Interviewer: The target is a SnoaL-like protein from Bacillales: MNNNQELLIWMNKMAVIETVSKFAYYADSREWESLQQLFTEEVTVDYTSLAGGEPITIPASMLMDNWKQSLTPLKATQHLISNHIVDFENEDRAVCRAYFQAQHDFPNSFGGSQWTLGGKYLFRFVKEHDQWKITELVMTAVWASGNQNIMNLASQHN

The starting design is a 66-residue minibinder: MPPFYGSFDAQIAQIILRRFEASGDPADLELLHDVVLAIANGSNDPEERAAARRFLRDFFRRYRRR

Predicted starting complex, target first:
């Protein structure tokens, strides 16, 4: 591998990592159009570590609708993503593994206002028109702390 | 991302159902069937599995999927 090839790999690693940062930032900022543009038209989503089921492949717009519905009623959310490991399968496909902590804030009269979920993400990417886009998202929940009932309370007060 | 607890697949099914009821698009009906089947086969909650099986039996008779 020559120096130009190594530089391109590093530039692509940085682009993948920045896409993961944008994923968290746009969701927490409620920038749904920008968030949707980070995904391929259809995306495979696997949240089965929490409730079972099977991974599902859906239009990215439906994933945006789900997150919009779930996150918007919360006073604040903050997804912190770290410990990125990027592997390239070829010039057009990549995988990023990372840790996350997702903080949720919803003041209420029934209990604590905060809930934190900690876990791991696996993102799969394809390169479309010189952009790395997320085509698969796997969330693995590892731990949680605080009052998870705020998620139910927020959904009821929409 | 929320919802990390409870059934993500069931929440997606509700979104698909609302879109299908508004649009009538057969692609939404096909996707709804696939997602509800995923719930019936794999949800950790037996009540949710049972509800998904009832939905498959009752709802899709009205719309006839092939």
């Amino acid at each position: 591998m020559n120096n130009n090839q190594e530089l391109l790999i590093w530039m692509n690693k940085m682009a993948v990592i920045e896409t993961v940062s944008k994923f968290a930032y746009y969701a927490d900022s409620r920038e749904w159009e920008s968030l949707q543009q980070l995904f391929t038209e259809e995306v495979t989503v696997d949240y089965t570590s929490l409730a079972g089921g099977e991974p599902i492949t859906i239009p990215a717009s439906m994933l945006m609708d789900n997150w919009k519905q779930s996150l918007t009623p919360l006073k604040a959310t903050q997804h912190l993503i770290s410990n990125h490991i990027v592997d390239f399968e070829n010039e057009d496909r990549a995988v990023c593994r990372a840790y996350f902590q997702a903080q949720h804030d919803f003041p209420n009269s029934f209990g604590g206002s905060q809930w934190t979920l900690g876990g791991k993400y696996l993102f799969r990417f394809v390169k479309e028109h010189d952009q790395w886009k997320i085509t698969e998202l796997v969330m693995t929940a590892v731990w949680a702390s605080g009052n998870q009932n705020i998620m139910n309370l927020a959904s009821q007060h929409n | 991302m929320p919802p990390f607890y409870g059934s993500f697949d069931a929440q997606i099914a509700q979104i698909i159902l609302r879109r299908f009821e508004a649009s009538g698009d057969p692609a939404d009906l096909e996707l709804l069937h696939d997602v509800v089947l995923a719930i019936a086969n794999g949800s950790n909650d037996p009540e949710e599995r049972a509800a998904a099986r009832r939905f498959l039996r009752d709802f899709f008779r009205r719309y006839r999927r092939r």

Where do they meet?

Designer: Binder helix 1 lies against target Ile56, Ile58 and the helix spanning Ser61 to Gln69. Helix 2 and the following loop reach target Ala51 to Glu54, and the binder's N-terminal loop also makes contact. All structures and outcomes here are computed predictions about the interface, not measurements.

Interviewer: Binder Phe4 rests on target Trp115, and Ile15 on target Asp65 and Asn66. Do F4L and I15T damage binding?

Designer: They do; predicted binding suffers. Leu4 has no stable partner, Thr15 only grazes the target helix, and binder Gln11 loses its hydrogen bond to target Asn66. Reduced packing may be responsible. The start remains the reference, the best design so far, on which each round builds.

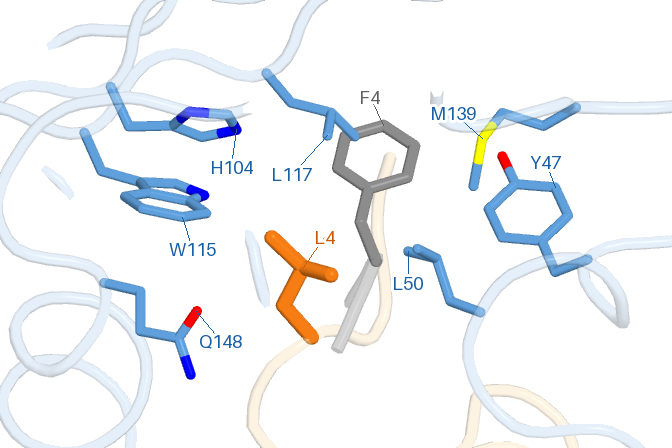
F4L near target His104 and Trp115, with the old side chain gray, the new one orange and target residues blue. Here and below, any dashes link polar atoms that lie close in one sampled model; the text goes by what most predictions agree on, which may be fewer bonds.

Interviewer: Next come I15M, R18Q and G42L. Besides Ile15's packing, binder Arg18 hydrogen-bonds to target Gln69, and Gly42 pairs backbones with target Gly53. What happens to affinity?

Designer: It is predicted to fall sharply. No reliable pose emerges, so contacts cannot explain why.

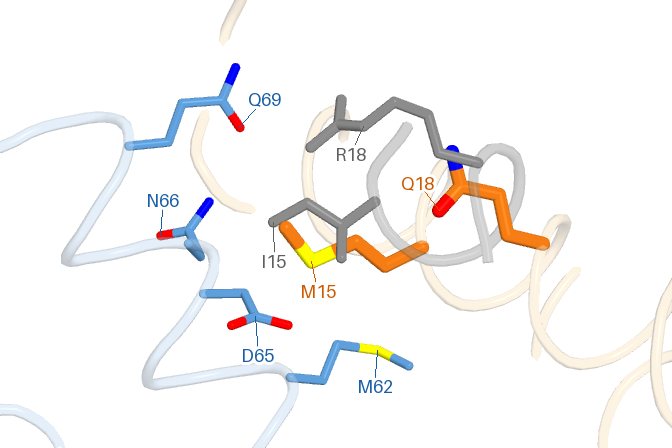
I15M and R18Q beside target Met62, Asp65, Asn66 and Gln69.

Interviewer: Binder Pro2 touches target His104, Ile12 covers target Ile56, Ile58 and Asn66, and Arg18 still reaches Gln69. Do P2E, I12K and R18E help or hurt?

Designer: They hurt badly in the prediction, leaving the placement uncertain. Burying lysine against isoleucines could be costly, but that change isn't isolated.

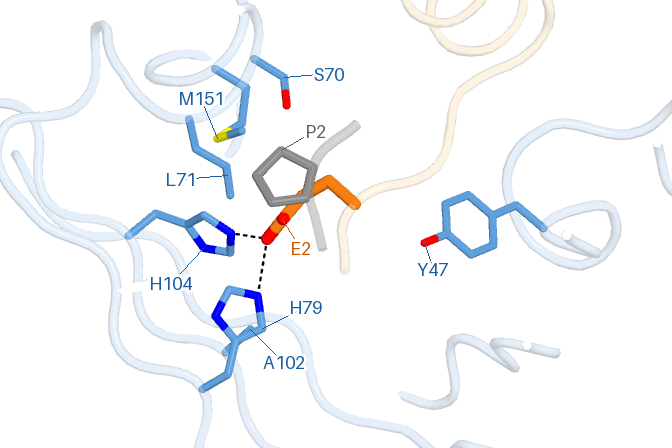
P2E near target His79 and His104.

Interviewer: In the binder's loops, Gly6 has no steady contact, while Asn44 touches target Ala51 and Gly52. Is G6N with N44F worth pursuing?

Designer: Yes, it is predicted to bind better and becomes the reference. The pose shifts, Asn6 brushes target Asn152, and Phe44 adds target Leu50 while keeping the backbone bond to Ala51. The extra contact may help, though either change could contribute.

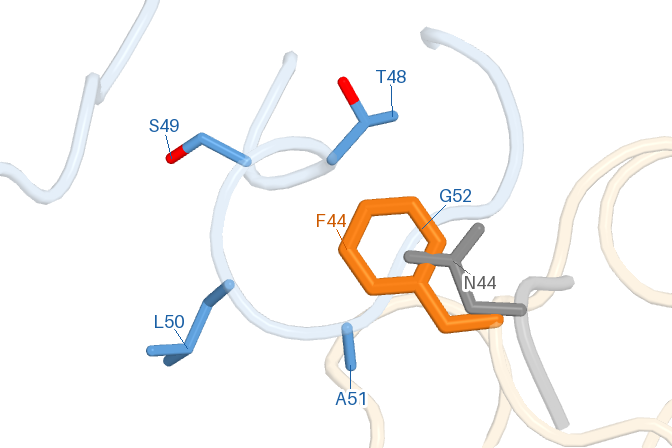
N44F beside target Leu50, Ala51 and Gly52.

Interviewer: Do N6L, F8L and S43T damage binding? Binder Asn6 and Ser43 only skim the target, but Phe8, in helix 1, nestles among target Val45, Tyr47, Ile56, Leu63 and Asn66.

Designer: They do; modelled binding suffers greatly, with no dependable pose. Leucine may fit that hollow poorly.

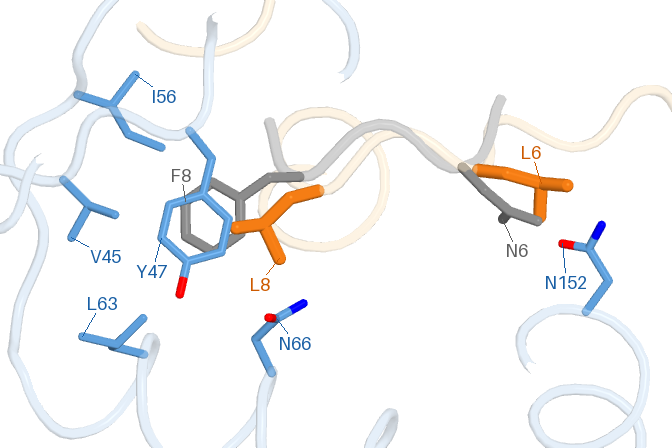
F8L and N6L, laid onto the earlier pose, near target Tyr47, Leu63 and Asn152.

Interviewer: Binder Asp9 bonds to target Glu54's backbone, Arg19 to target Ser61 and Asp65, and Leu31 touches target Ile58 and Met62. What do D9Y, R19L and L31V do to affinity?

Designer: They greatly reduce predicted affinity. Tyr9 adds a bond to target Tyr47's backbone and Val31 touches target Ile58 and Pro59, but Leu19 only rests on Met62. Losing arginine's salt bridge and hydrogen bonds is a likely cost.

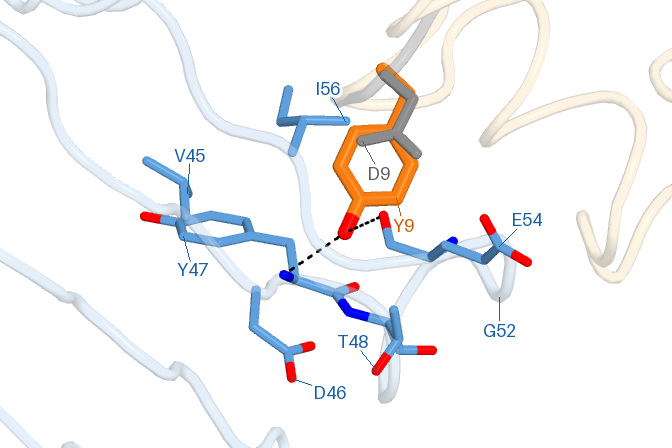
D9Y near target Tyr47, Thr48, Glu54 and Ile56.

Interviewer: Do Q11R, R19W and F44R help or hurt? The old binder residues engage target Asn66, Ser61 and Asp65, and Leu50 to Gly52, respectively.

Designer: They hurt computed binding severely, and no trustworthy pose remains. Tryptophan cannot form the salt bridge, which may contribute.

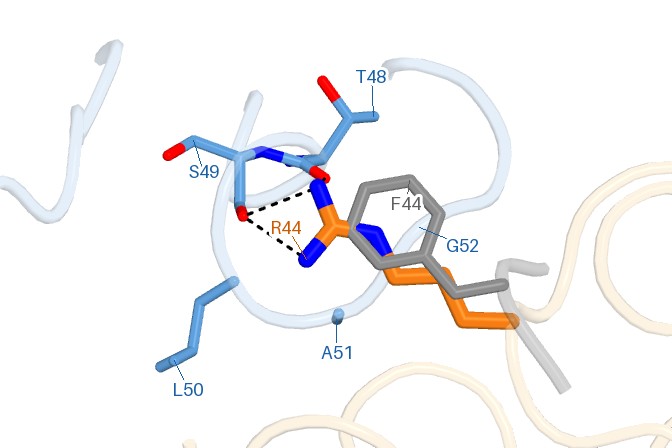
F44R beside target Thr48 to Gly52.

Interviewer: Binder Phe44 covers target Leu50 to Gly52, while Tyr63, in helix 3, has no steady contact. Is F44D with Y63R worth pursuing?

Designer: Not for binding; the prediction is about level, so the reference stays. Arg63 finds no partner. Asp44 loses Leu50, keeps the Ala51 backbone bond and adds one to Gly52's backbone, perhaps compensating for the ring.

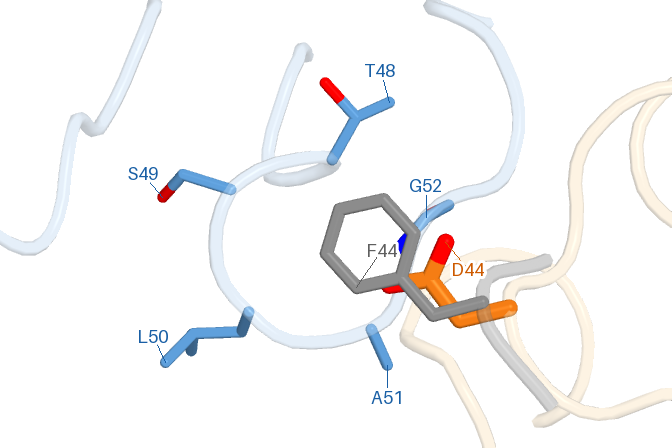
F44D beside target Ala51 and Gly52.

Interviewer: Binder Ile15 now sits on target Met62, Asp65 and Asn66, with Phe44 as before. Do I15S and F44Y damage binding?

Designer: They do, heavily, in the model. Tyr44 keeps the ring's contacts and adds a bond to target Thr48's backbone, whereas Ser15 merely grazes target Gln69. Lost packing at position 15 seems the likelier cause.

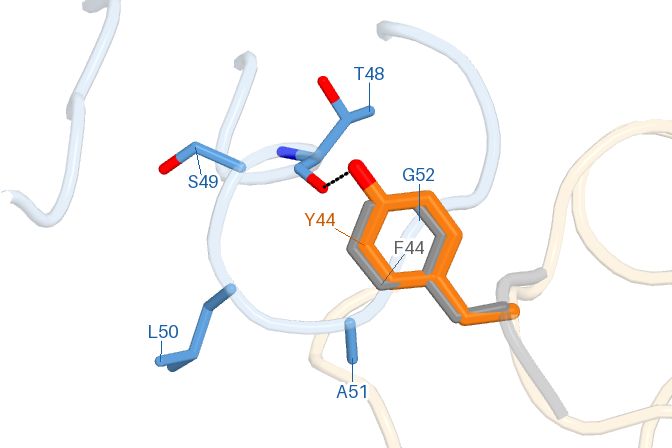
F44Y beside target Thr48, Leu50 and Ala51.

Interviewer: What do N6L, D9E and F44N do to affinity? Binder Asn6 brushes target Asn152, Asp9 bonds to target Glu54, and Phe44 covers the Leu50 patch.

Designer: They lower expected affinity. Glu9 keeps its bond, but Leu6 has no lasting contact and Asn44 holds only target Ala51. Unlike aspartate, it gains no bond to Gly52, which may matter.

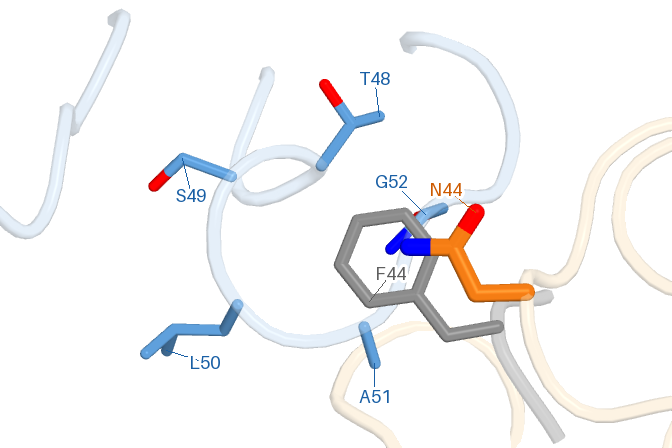
F44N beside target Leu50, Ala51 and Gly52.

Interviewer: Binder Phe8 fills the hollow by target Tyr47, while Asp9 and Gln11 bond to target Glu54 and Asn66. Do F8M, D9Q and Q11R help or hurt?

Designer: They help predicted binding, and all enter the reference. Met8 meets target Tyr47, Asn66 and Trp67, while Gln9 makes only glancing contact. Arg11 keeps the Asn66 bond and reaches target Gln69 and Ser70. Long, flexible side chains may suit this helix, but no single change can be credited.

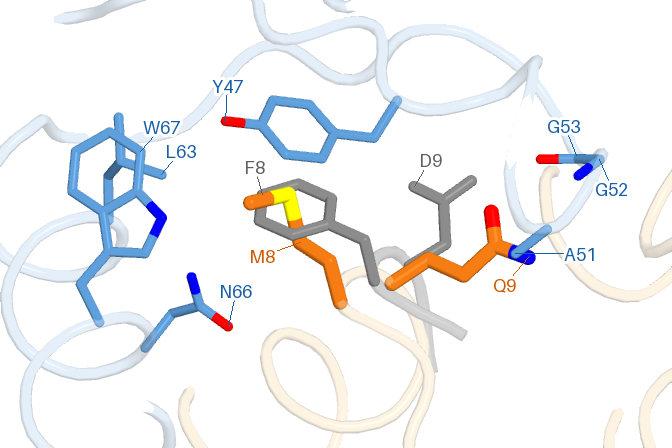
F8M and D9Q near target Tyr47, Gly53, Asn66 and Trp67.

Interviewer: Binder Ser23 and Asp34, in helices 1 and 2, lack steady target contacts. Is S23T with D34S worth pursuing?

Designer: Not for binding, which is modelled as about unchanged. Neither replacement engages the target, and neither is kept.

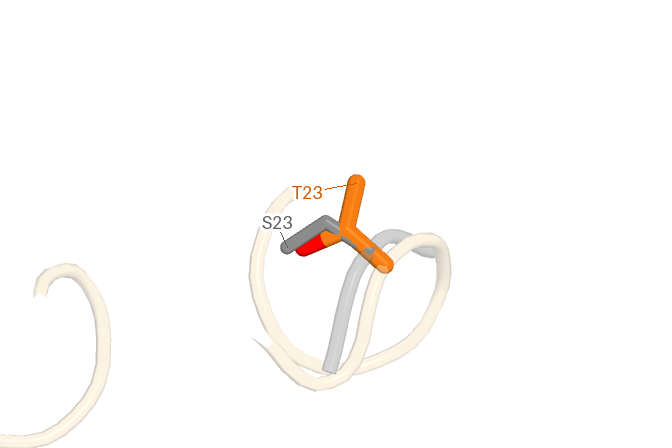
S23T, with no target residue close enough to draw.

Interviewer: Binder Arg11 bonds to target Asn66, and Phe44 lies over target Leu50. Do R11M and F44E damage binding?

Designer: They do; predicted binding drops steeply, without a credible pose. Methionine's inability to replace that hydrogen bond is one possible reason.

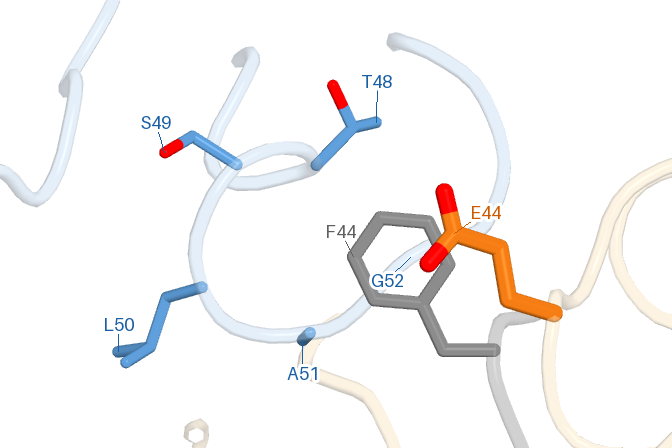
F44E beside target Thr48 to Gly52.

Interviewer: What do R11S and R19Q do to affinity? These binder arginines hold target Asn66, Gln69 and Ser70, and Ser61, Met62 and Asp65, respectively.

Designer: They reduce computed affinity. Ser11 keeps only the Asn66 bond, and Gln19 only the Met62 contact. The missing salt bridge is again a suspect, alongside lost packing.

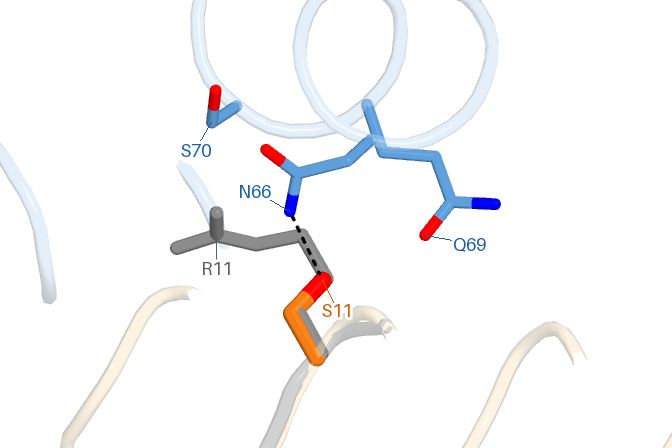
R11S near target Asn66, Gln69 and Ser70.

Interviewer: Binder Ile16 leans on target Met62, while His33, in helix 2, has no steady partner. Do I16A and H33R help or hurt?

Designer: They help in the prediction, giving a new reference. Ala16 still touches Met62, and Arg33 stays unengaged. Binder Ile12 gains Met62, Leu31 gains target Pro59, and Gln9 bonds to target Ala51's backbone, though Asn6 loses a bond to target Asn152. Alanine may let its neighbours settle closer, but its effect isn't isolated.

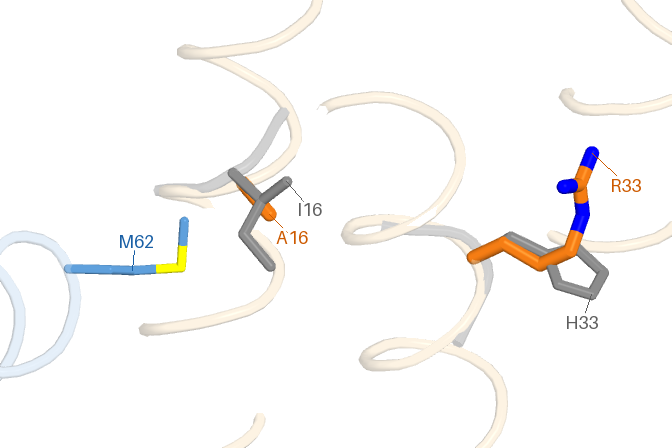
I16A and H33R, with target Met62.

Interviewer: Binder Arg11 contacts target Asn66 and Ser70, Val35 skims target Ile56 and Ile58, and Phe44 covers its usual patch. Are R11H, V35T and F44Y worth pursuing?

Designer: No, predicted binding is far worse. His11 bonds to target Asn66 and Gln69, Thr35 grazes Ile56, and Tyr44 keeps the ring's contacts. Binder Ile15 and Ala16 lose some packing, but the contacts don't explain so large a drop.

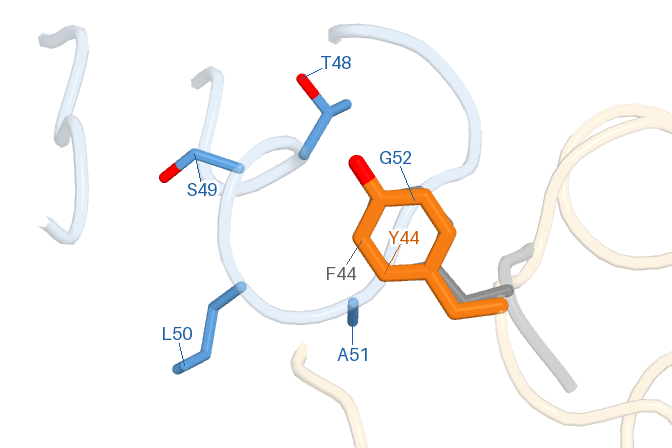
F44Y beside target Leu50, Ala51 and Gly52.

Interviewer: Which design is best overall?

Designer: The one carrying G6N, F8M, D9Q, Q11R, I16A, H33R and N44F, predicted to bind far better than the start, with a confidently modelled interface: MPPFYNSMQARIAQIALRRFEASGDPADLELLRDVVLAIANGSFDPEERAAARRFLRDFFRRYRRR

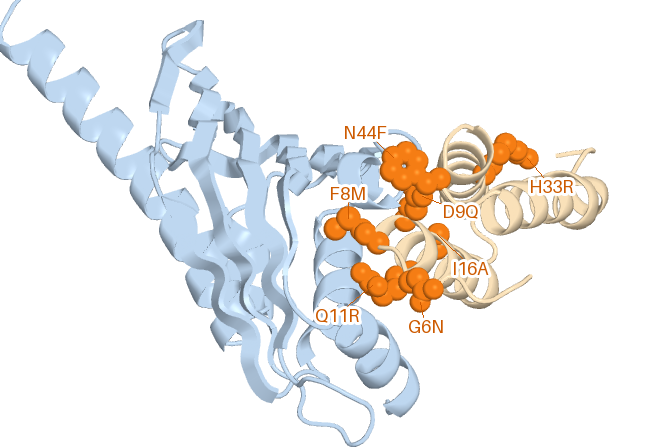
The final complex, target pale blue and binder pale orange, with side chains that differ from the start as orange spheres.

Interviewer: What does this target want from a binder?

Designer: The predictions favor a hydrophobic face: Met8 against target Tyr47 and Trp67, with Ile12, Ile15, a small Ala16 and Leu31 around target Met62. Arginines flank it, Arg11 bonding to target Asn66 and Arg19 to target Ser61 and Asp65. Binder Gly42 and residue 44 pair backbones with target Gly53 and Ala51, and either phenylalanine or aspartate appears to suit position 44.

Since changes always come in groups, the cautions are inferences: avoid small polar residues at binder position 15, charge at 12, and giving up arginine at 19.